The target is the surface-adhesin protein E-like domain-containing protein of Trinickia dinghuensis.

Target sequence: MCASREAVRILQVLRNLLVMMAVITSTSRAYGADWLLAYKDRDGQTDYDRATMVRTGSIVKVWTRTDFMPPKRVAGFRELIGRMVTREIVDCSSRTPATGQETLFDGHLQAVFTWDGDPVFREVSPDSNGAALVMLMCD

Starting nanobody, numbered sequentially along the chain: QVQLVESGGGLVQPGGRLRLSCAASGFTFPPAVMQWYRQSPGTERELVAAINLRGDYTDYGDSVKGRFTISRDNAKTTVYLEMNSLKPEDTATYYCSAYQPSYFYWGRGTQVTVSS

Folding the sequences together gives this model.
Amino acid sequence: MCASREAVRILQVLRNLLVMMAVITSTSRAYGADWLLAYKDRDGQTDYDRATMVRTGSIVKVWTRTDFMPPKRVAGFRELIGRMVTREIVDCSSRTPATGQETLFDGHLQAVFTWDGDPVFREVSPDSNGAALVMLMCD
Amino acid sequence: QVQLVESGGGLVQPGGRLRLSCAASGFTFPPAVMQWYRQSPGTERELVAAINLRGDYTDYGDSVKGRFTISRDNAKTTVYLEMNSLKPEDTATYYCSAYQPSYFYWGRGTQVTVSS
């Protein structure tokens, strides 16, 4: 038994509704990172993701992304490093940053190394990139 | 509290050899990269050698390739530098360094002097 022309049209309408629902659910679940400039230096640019920033008491946690322009040599890595994505943790009471997870990417954005070690809070020099991050997160 | 303590420096004749050690403490996990740097008076620090966490990739300064060998013992959190065929231009203060995400830790240095 072949489907009638009405059945074919109904199936097309249902398919179009399912595509719209998939698009709607896709867009309703999709949200991008909100990368804002943190600082620049002669090696490149660092942004932070405002969309995933978390404040808990004096502690601020944020993802940063550093793009090296051009990709740079980092001792201990075979590949030139083009991007670094880093979990930054700032203690605003002591005004010290620490780094959690960090992923290094080559100049083609292929991941070459991921580190999951424990963060260590450290003092930062005035006018350093770390001081800029502390000011941005805490002030 | 992180500490890096270098040892094994000294005075040696040209063509001689030394083995430097750097004991690291205060790390919860072994550092991602351990390194040796050197500096002579009036110069900037330069990379001598680096070794990754697994010990399966090493990087050397051009002037020491083939003469120096870096290794690490993660159970002791210690990095070593075997220095062979030493030359007067290898005279410097040698610094141990450890990379842990976005930060470098430094030792106080050990002197190596290559002289007749």

All structures and binding outcomes here come from computation, not measurement.

The first trial gives the binder arginine in place of Leu53, serine in place of Tyr57, arginine in place of Ser102 and glutamine in place of Tyr103. This variant is predicted to bind more weakly than the starting design, which remains the incumbent. It has no reliable pose, but it gives up Tyr57's packing on target Gly76, Phe77 and Arg78, Ser102's hydrogen bond to target Glu102, and Tyr103's packing on target Arg122.

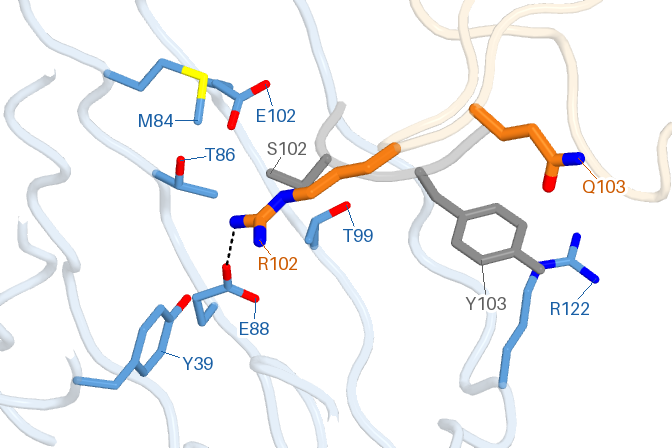
Arginine in place of Ser102 and glutamine in place of Tyr103 near target Glu102 and Arg122, with old side chains gray, new ones orange and target residues blue. In every panel, a dashed line is a polar contact in that particular model; the text goes by what most predictions agree on, which may be fewer bonds.

Next come methionine in place of Ala32 and aspartate in place of Tyr103. Predicted binding is diminished, and the pose is uncertain. Methionine may crowd target Phe113, where alanine fits, while aspartate, despite its complementary charge, offers target Arg122 no ring to lie against.

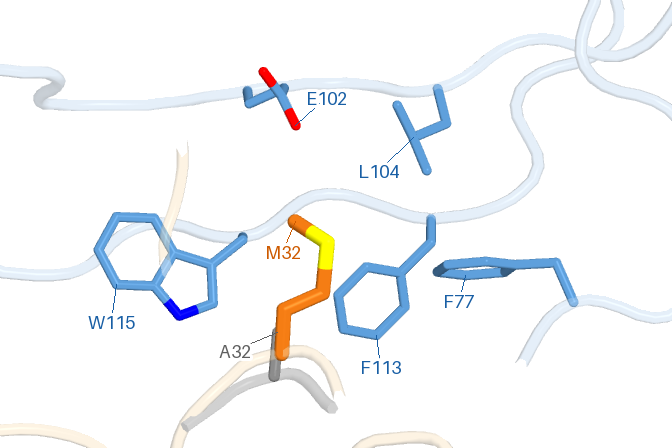
Methionine in place of Ala32, near target Phe113 and Trp115.

The binder bearing leucine in place of Pro101 is predicted to stick better and becomes the incumbent. Proline at this CDR3 position touches target Glu102 and Trp115; leucine keeps Trp115 and reaches target Thr99, Gln101 and Gly117. The backbone of binder Ser102 also gains a hydrogen bond to Glu102, perhaps because the loop is freer to adjust.

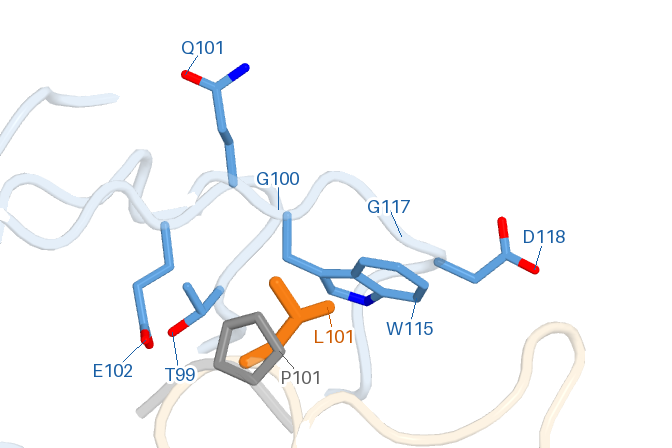
Leucine in place of Pro101, with target Thr99, Gln101, Trp115 and Gly117.

With tryptophan in place of Ala50, the modelled interaction suffers badly. This CDR2 alanine sits against target Ala75, and the variant finds no convincing pose. There is probably no room for an indole.

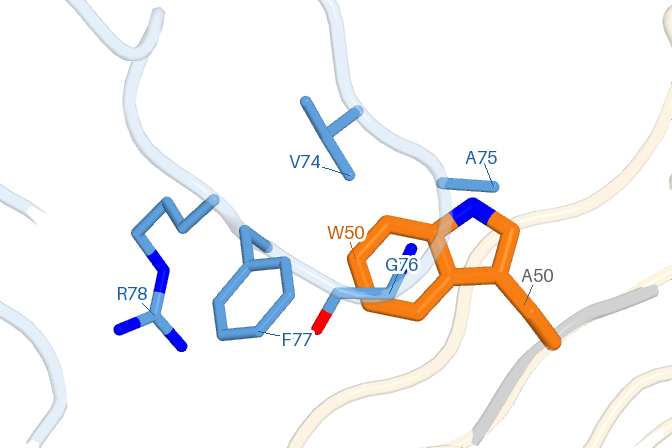
Tryptophan in place of Ala50, laid onto the earlier pose beside target Ala75 and Gly76.

Proline in place of Ala32 with serine in place of Gln100 is a predicted improvement, and both are kept. In CDR1, proline retains alanine's contact with target Phe113 and adds Trp115, plausibly because its ring packs well on aromatic faces. Serine hydrogen-bonds to Trp115, where glutamine only packed. Either could account for the gain.

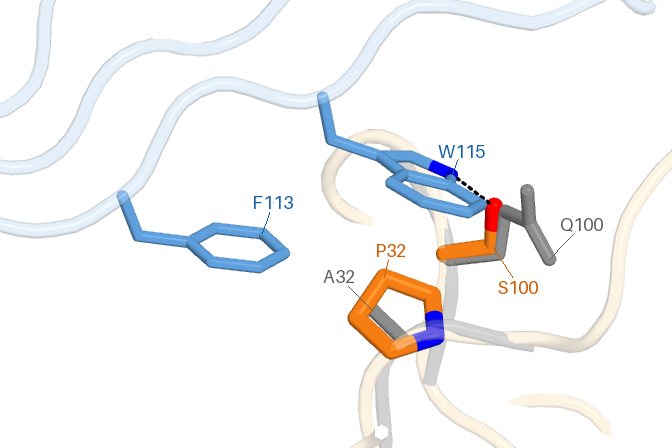
Proline in place of Ala32 and serine in place of Gln100, with target Phe113 and Trp115.

With glutamate in place of Leu53, binding is expected to decrease. This CDR2 position trades target Trp115 for Phe113, and binder Phe29 and Ser100 lose their packing and hydrogen bond, respectively, with Trp115. A new salt bridge from binder Asp56 to target Arg78 apparently cannot compensate.

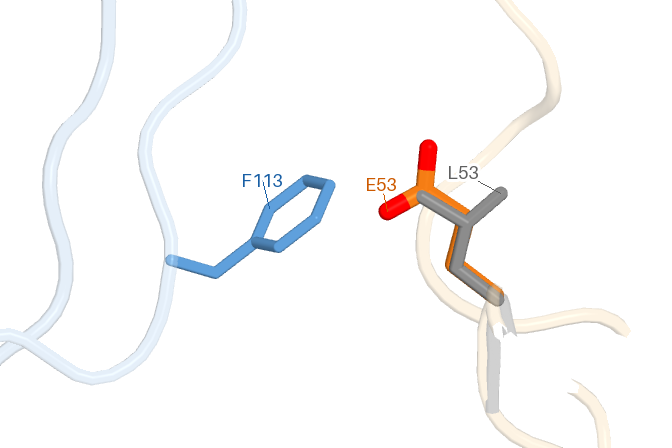
Glutamate in place of Leu53 near target Phe113, with the old binder laid onto the new pose.

A variant with isoleucine in place of Pro32, glutamine in place of Asp56, glutamate in place of Tyr57 and aspartate in place of Tyr103 is expected to bind far more weakly than the incumbent. No dependable pose emerges. Tyr57 had hydrogen-bonded to target Arg73 and covered Gly76 through Arg78, and Tyr103 had rested on target Arg122; carboxylates probably cannot replace those broad surfaces.

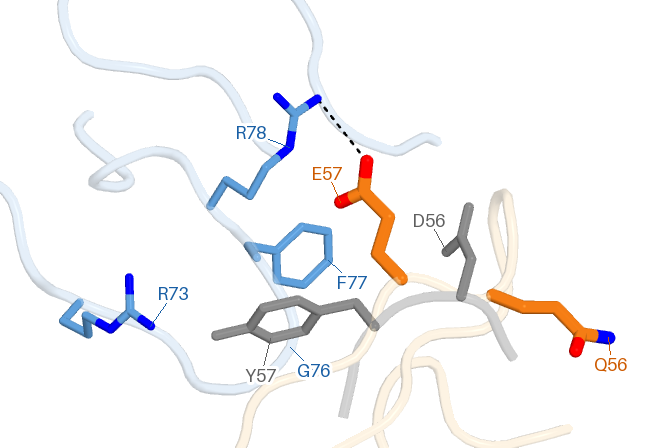
Glutamate in place of Tyr57 and glutamine in place of Asp56, near target Arg73 and Arg78.

Here we examine alanine in place of Pro32, glutamate in place of Leu53, serine in place of Leu101 and glycine in place of Tyr103. Computed binding is greatly diminished. The binder cannot be placed with confidence, but Pro32, Leu53 and Leu101 all touched target Trp115, so stripping its nonpolar cover is a likely cause.

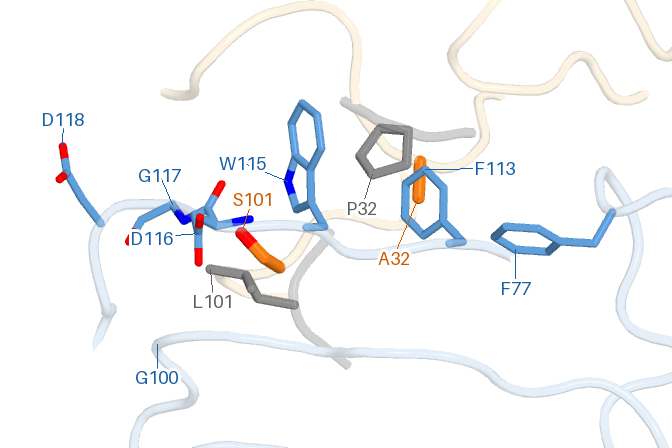
Serine in place of Leu101 and alanine in place of Pro32, laid onto the earlier pose near target Phe113 and Trp115.

The binder bearing lysine in place of Thr28, serine in place of Phe29, proline in place of Leu101 and asparagine in place of Phe104 is predicted to stick better, and all four carry forward. The pose shifts, and the restored proline meets target Met84 and Leu104, a hydrophobic patch, while leaving Trp115. Ser29 hydrogen-bonds to Trp115 where phenylalanine packed, and binder Phe27 and Pro31 now close on that tryptophan. Lys28 loses threonine's hydrogen bond to target Asp118, and position 104 has no lasting contact before or after. The gain may belong to the rearrangement as a whole.

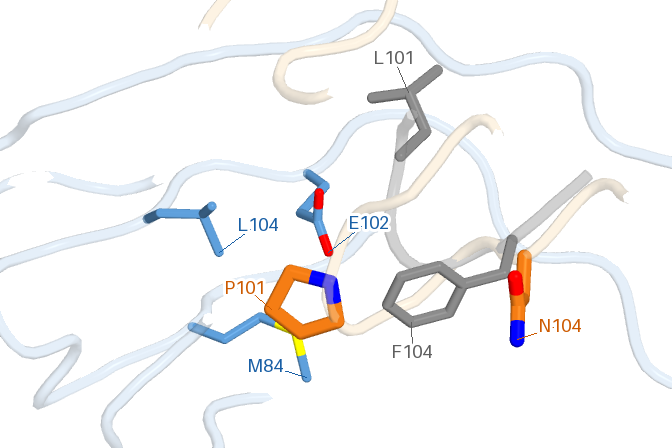
Proline in place of Leu101 and asparagine in place of Phe104, with target Met84 and Leu104 and the old binder laid onto the new pose.

With leucine in place of Ile51, the predicted interaction suffers. Isoleucine only grazes target Gly76 and leucine makes no stable contact, so the effect seems indirect. Binder Arg54 gains a salt bridge to target Glu79, but binder Phe27 leaves target Trp115 and binder Gln35 loses its hydrogen bond to the backbone of target Ala75.

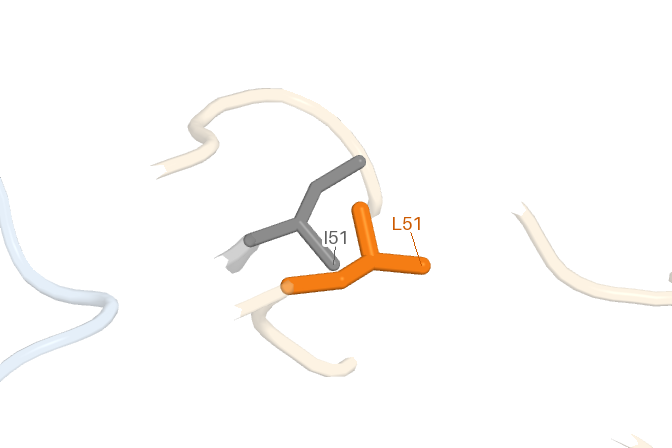
Leucine in place of Ile51, with no target residue close enough to draw.

Combining alanine in place of Pro32, tryptophan in place of Asn52, glycine in place of Ser100 and alanine in place of Tyr103 is a large predicted setback. The pose is unresolved, but much is removed: Pro32's packing on target Phe77, Phe113 and Trp115, Ser100's hydrogen bond to target Glu102, and Tyr103's hydrogen bonds to the target backbone at Thr99, Gly100 and Asp118.

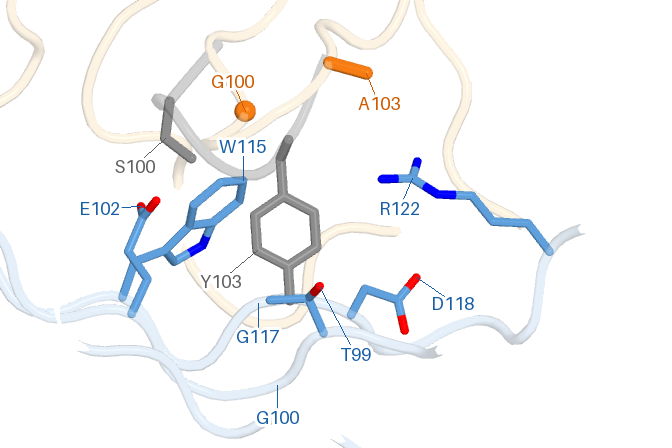
Alanine in place of Tyr103 and glycine in place of Ser100, laid onto the earlier pose near target Glu102, Trp115 and Asp118.

Given tyrosine in place of Pro31 and aspartate in place of Pro32, binding is expected to fall sharply. Tyrosine keeps the packing on target Trp115 and adds a hydrogen bond, but aspartate retains only Phe113 of the target's aromatic cluster, where a charge is probably unwelcome. Binder Phe27 and Ser29 also lose their hold on Trp115.

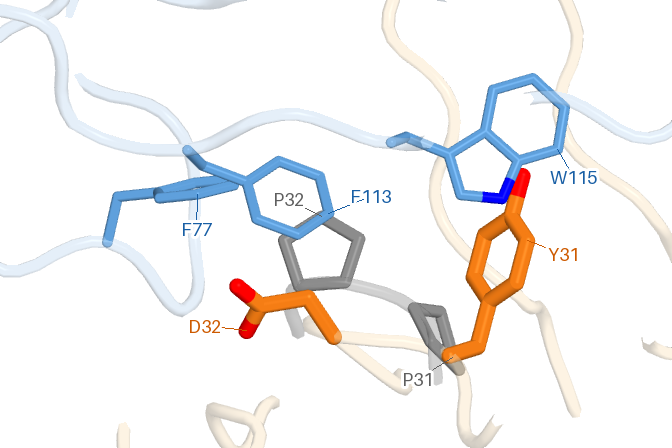
Aspartate in place of Pro32 and tyrosine in place of Pro31, with target Phe77, Phe113 and Trp115.

The variant with asparagine in place of Ser29, arginine in place of Tyr99, glutamine in place of Ser100 and arginine in place of Tyr103 is predicted to bind much more weakly. Positions 29 and 100 lose their hydrogen bonds to target Trp115 and Glu102, respectively. Arg103 gives up tyrosine's bonds to the target backbone and sits beside target Arg122, which presumably repels it.

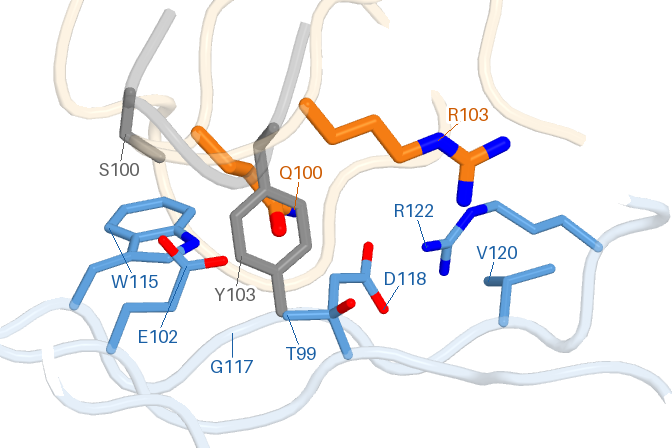
Arginine in place of Tyr103 and glutamine in place of Ser100, with target Glu102, Trp115 and Arg122.

Here glutamate in place of Leu53 is examined on the present incumbent. Predicted binding is greatly enhanced, and the replacement is kept. Both side chains lie on target Phe113, so this time leucine has no Trp115 contact to forfeit, which may explain the reversal. The gains appear elsewhere: binder Pro32 reaches target Leu104, and binder Asn52 pairs backbone to backbone with target Gly76. Binder Ser29 exchanges its bonds to Trp115 for packing on target Asp116.

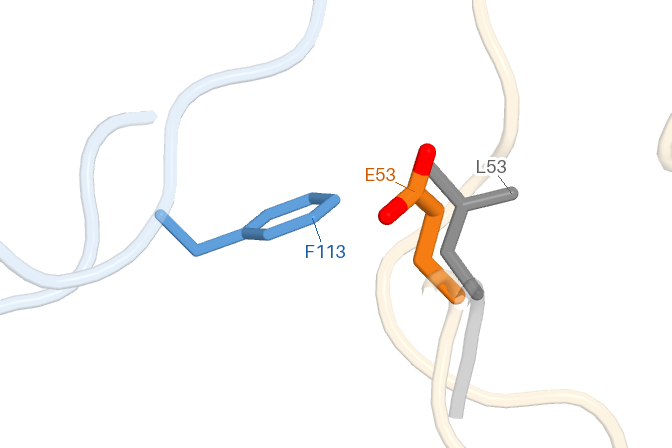
Glutamate in place of Leu53, beside target Phe113.

The binder bearing phenylalanine in place of Tyr99 is predicted to stick far worse. Both rings rest on target Val74, so the local contacts do not explain the hydroxyl's value. Farther off, binder Pro101 leaves target Ile81, and binder Tyr105 shifts its hydrogen bond from the side chain of target Asp118 to its backbone.

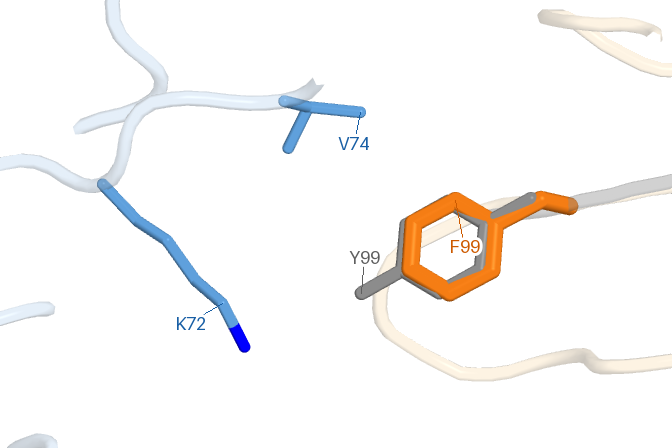
Phenylalanine in place of Tyr99, with target Lys72 and Val74.

With tyrosine in place of Phe27 and arginine in place of Tyr105, the modelled interaction suffers heavily. Position 27 still touches target Trp115, so suspicion falls on 105. Tyrosine there both packs against and hydrogen-bonds to target Asp118 and Arg122, whereas arginine holds only the Asp118 backbone.

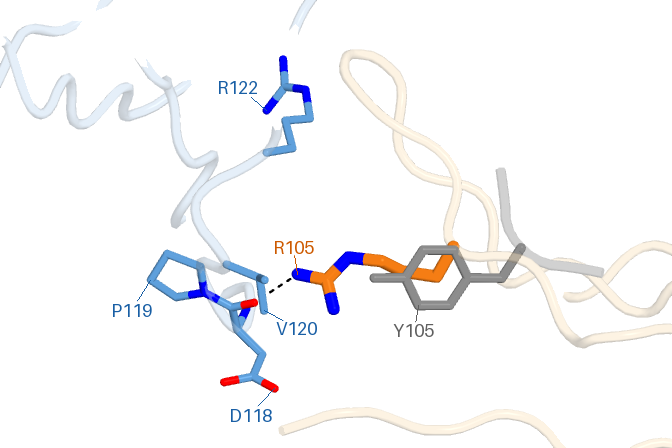
Arginine in place of Tyr105, with target Asp118 and Arg122.

Introducing glutamate in place of Asn52, glycine in place of Asp56, threonine in place of Ser100 and alanine in place of Pro101 is expected to be a major setback. Each plausibly costs something. Glu52 approaches the like charge of target Glu79, Gly56 drops the salt bridge to target Arg78, and Thr100 loses the hydrogen bond to target Glu102. Ala101 keeps target Met84 but no longer reaches Phe68, Ile81 or Leu104.

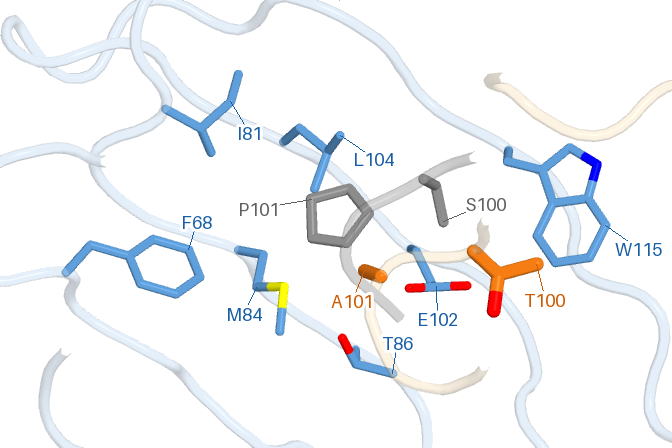
Alanine in place of Pro101 and threonine in place of Ser100, with target Phe68, Ile81, Met84, Glu102 and Leu104.

The best design carries Lys28, Ser29, Pro32, Glu53, Ser100 and Asn104. Its interface is confidently modelled, and it is predicted to bind far better than the start.

Final sequence: QVQLVESGGGLVQPGGRLRLSCAASGFKSPPPVMQWYRQSPGTERELVAAINERGDYTDYGDSVKGRFTISRDNAKTTVYLEMNSLKPEDTATYYCSAYSPSYNYWGRGTQVTVSS

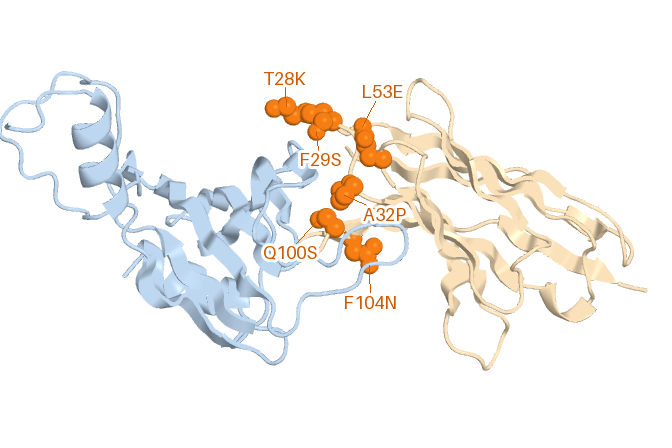
The final complex, with the target pale blue, the binder pale orange and side chains that differ from the start as orange spheres.

For this target, the predictions favor compact nonpolar rings on its hydrophobic surface: binder Pro32 against target Phe77, Leu104, Phe113 and Trp115, binder Pro101 against target Phe68, Ile81, Met84 and Leu104, and binder Phe27 and Pro31 around Trp115. They favor serines at binder positions 100 and 102 to hydrogen-bond with target Glu102, and tyrosines at 99, 103 and 105 to meet target Val74, Trp115, Asp118 and Arg122. Along the target loop from Ala75 to Arg78, the preferred binder has a small residue at 50, a backbone hydrogen bond from 52, an acid at 56 and an aromatic ring at 57.

The predictions disfavor tryptophan at binder position 50, leucine at 51 and loss of the hydroxyl at 99. With less certainty, since these came in combinations, they also disfavor acids at 32 and 52, arginine near target Arg122, and every replacement tried for Tyr103. Glutamate at 53 and proline at 101 come out ahead only in the shifted pose, so a residue that loses in one setting deserves another look when its neighbors change.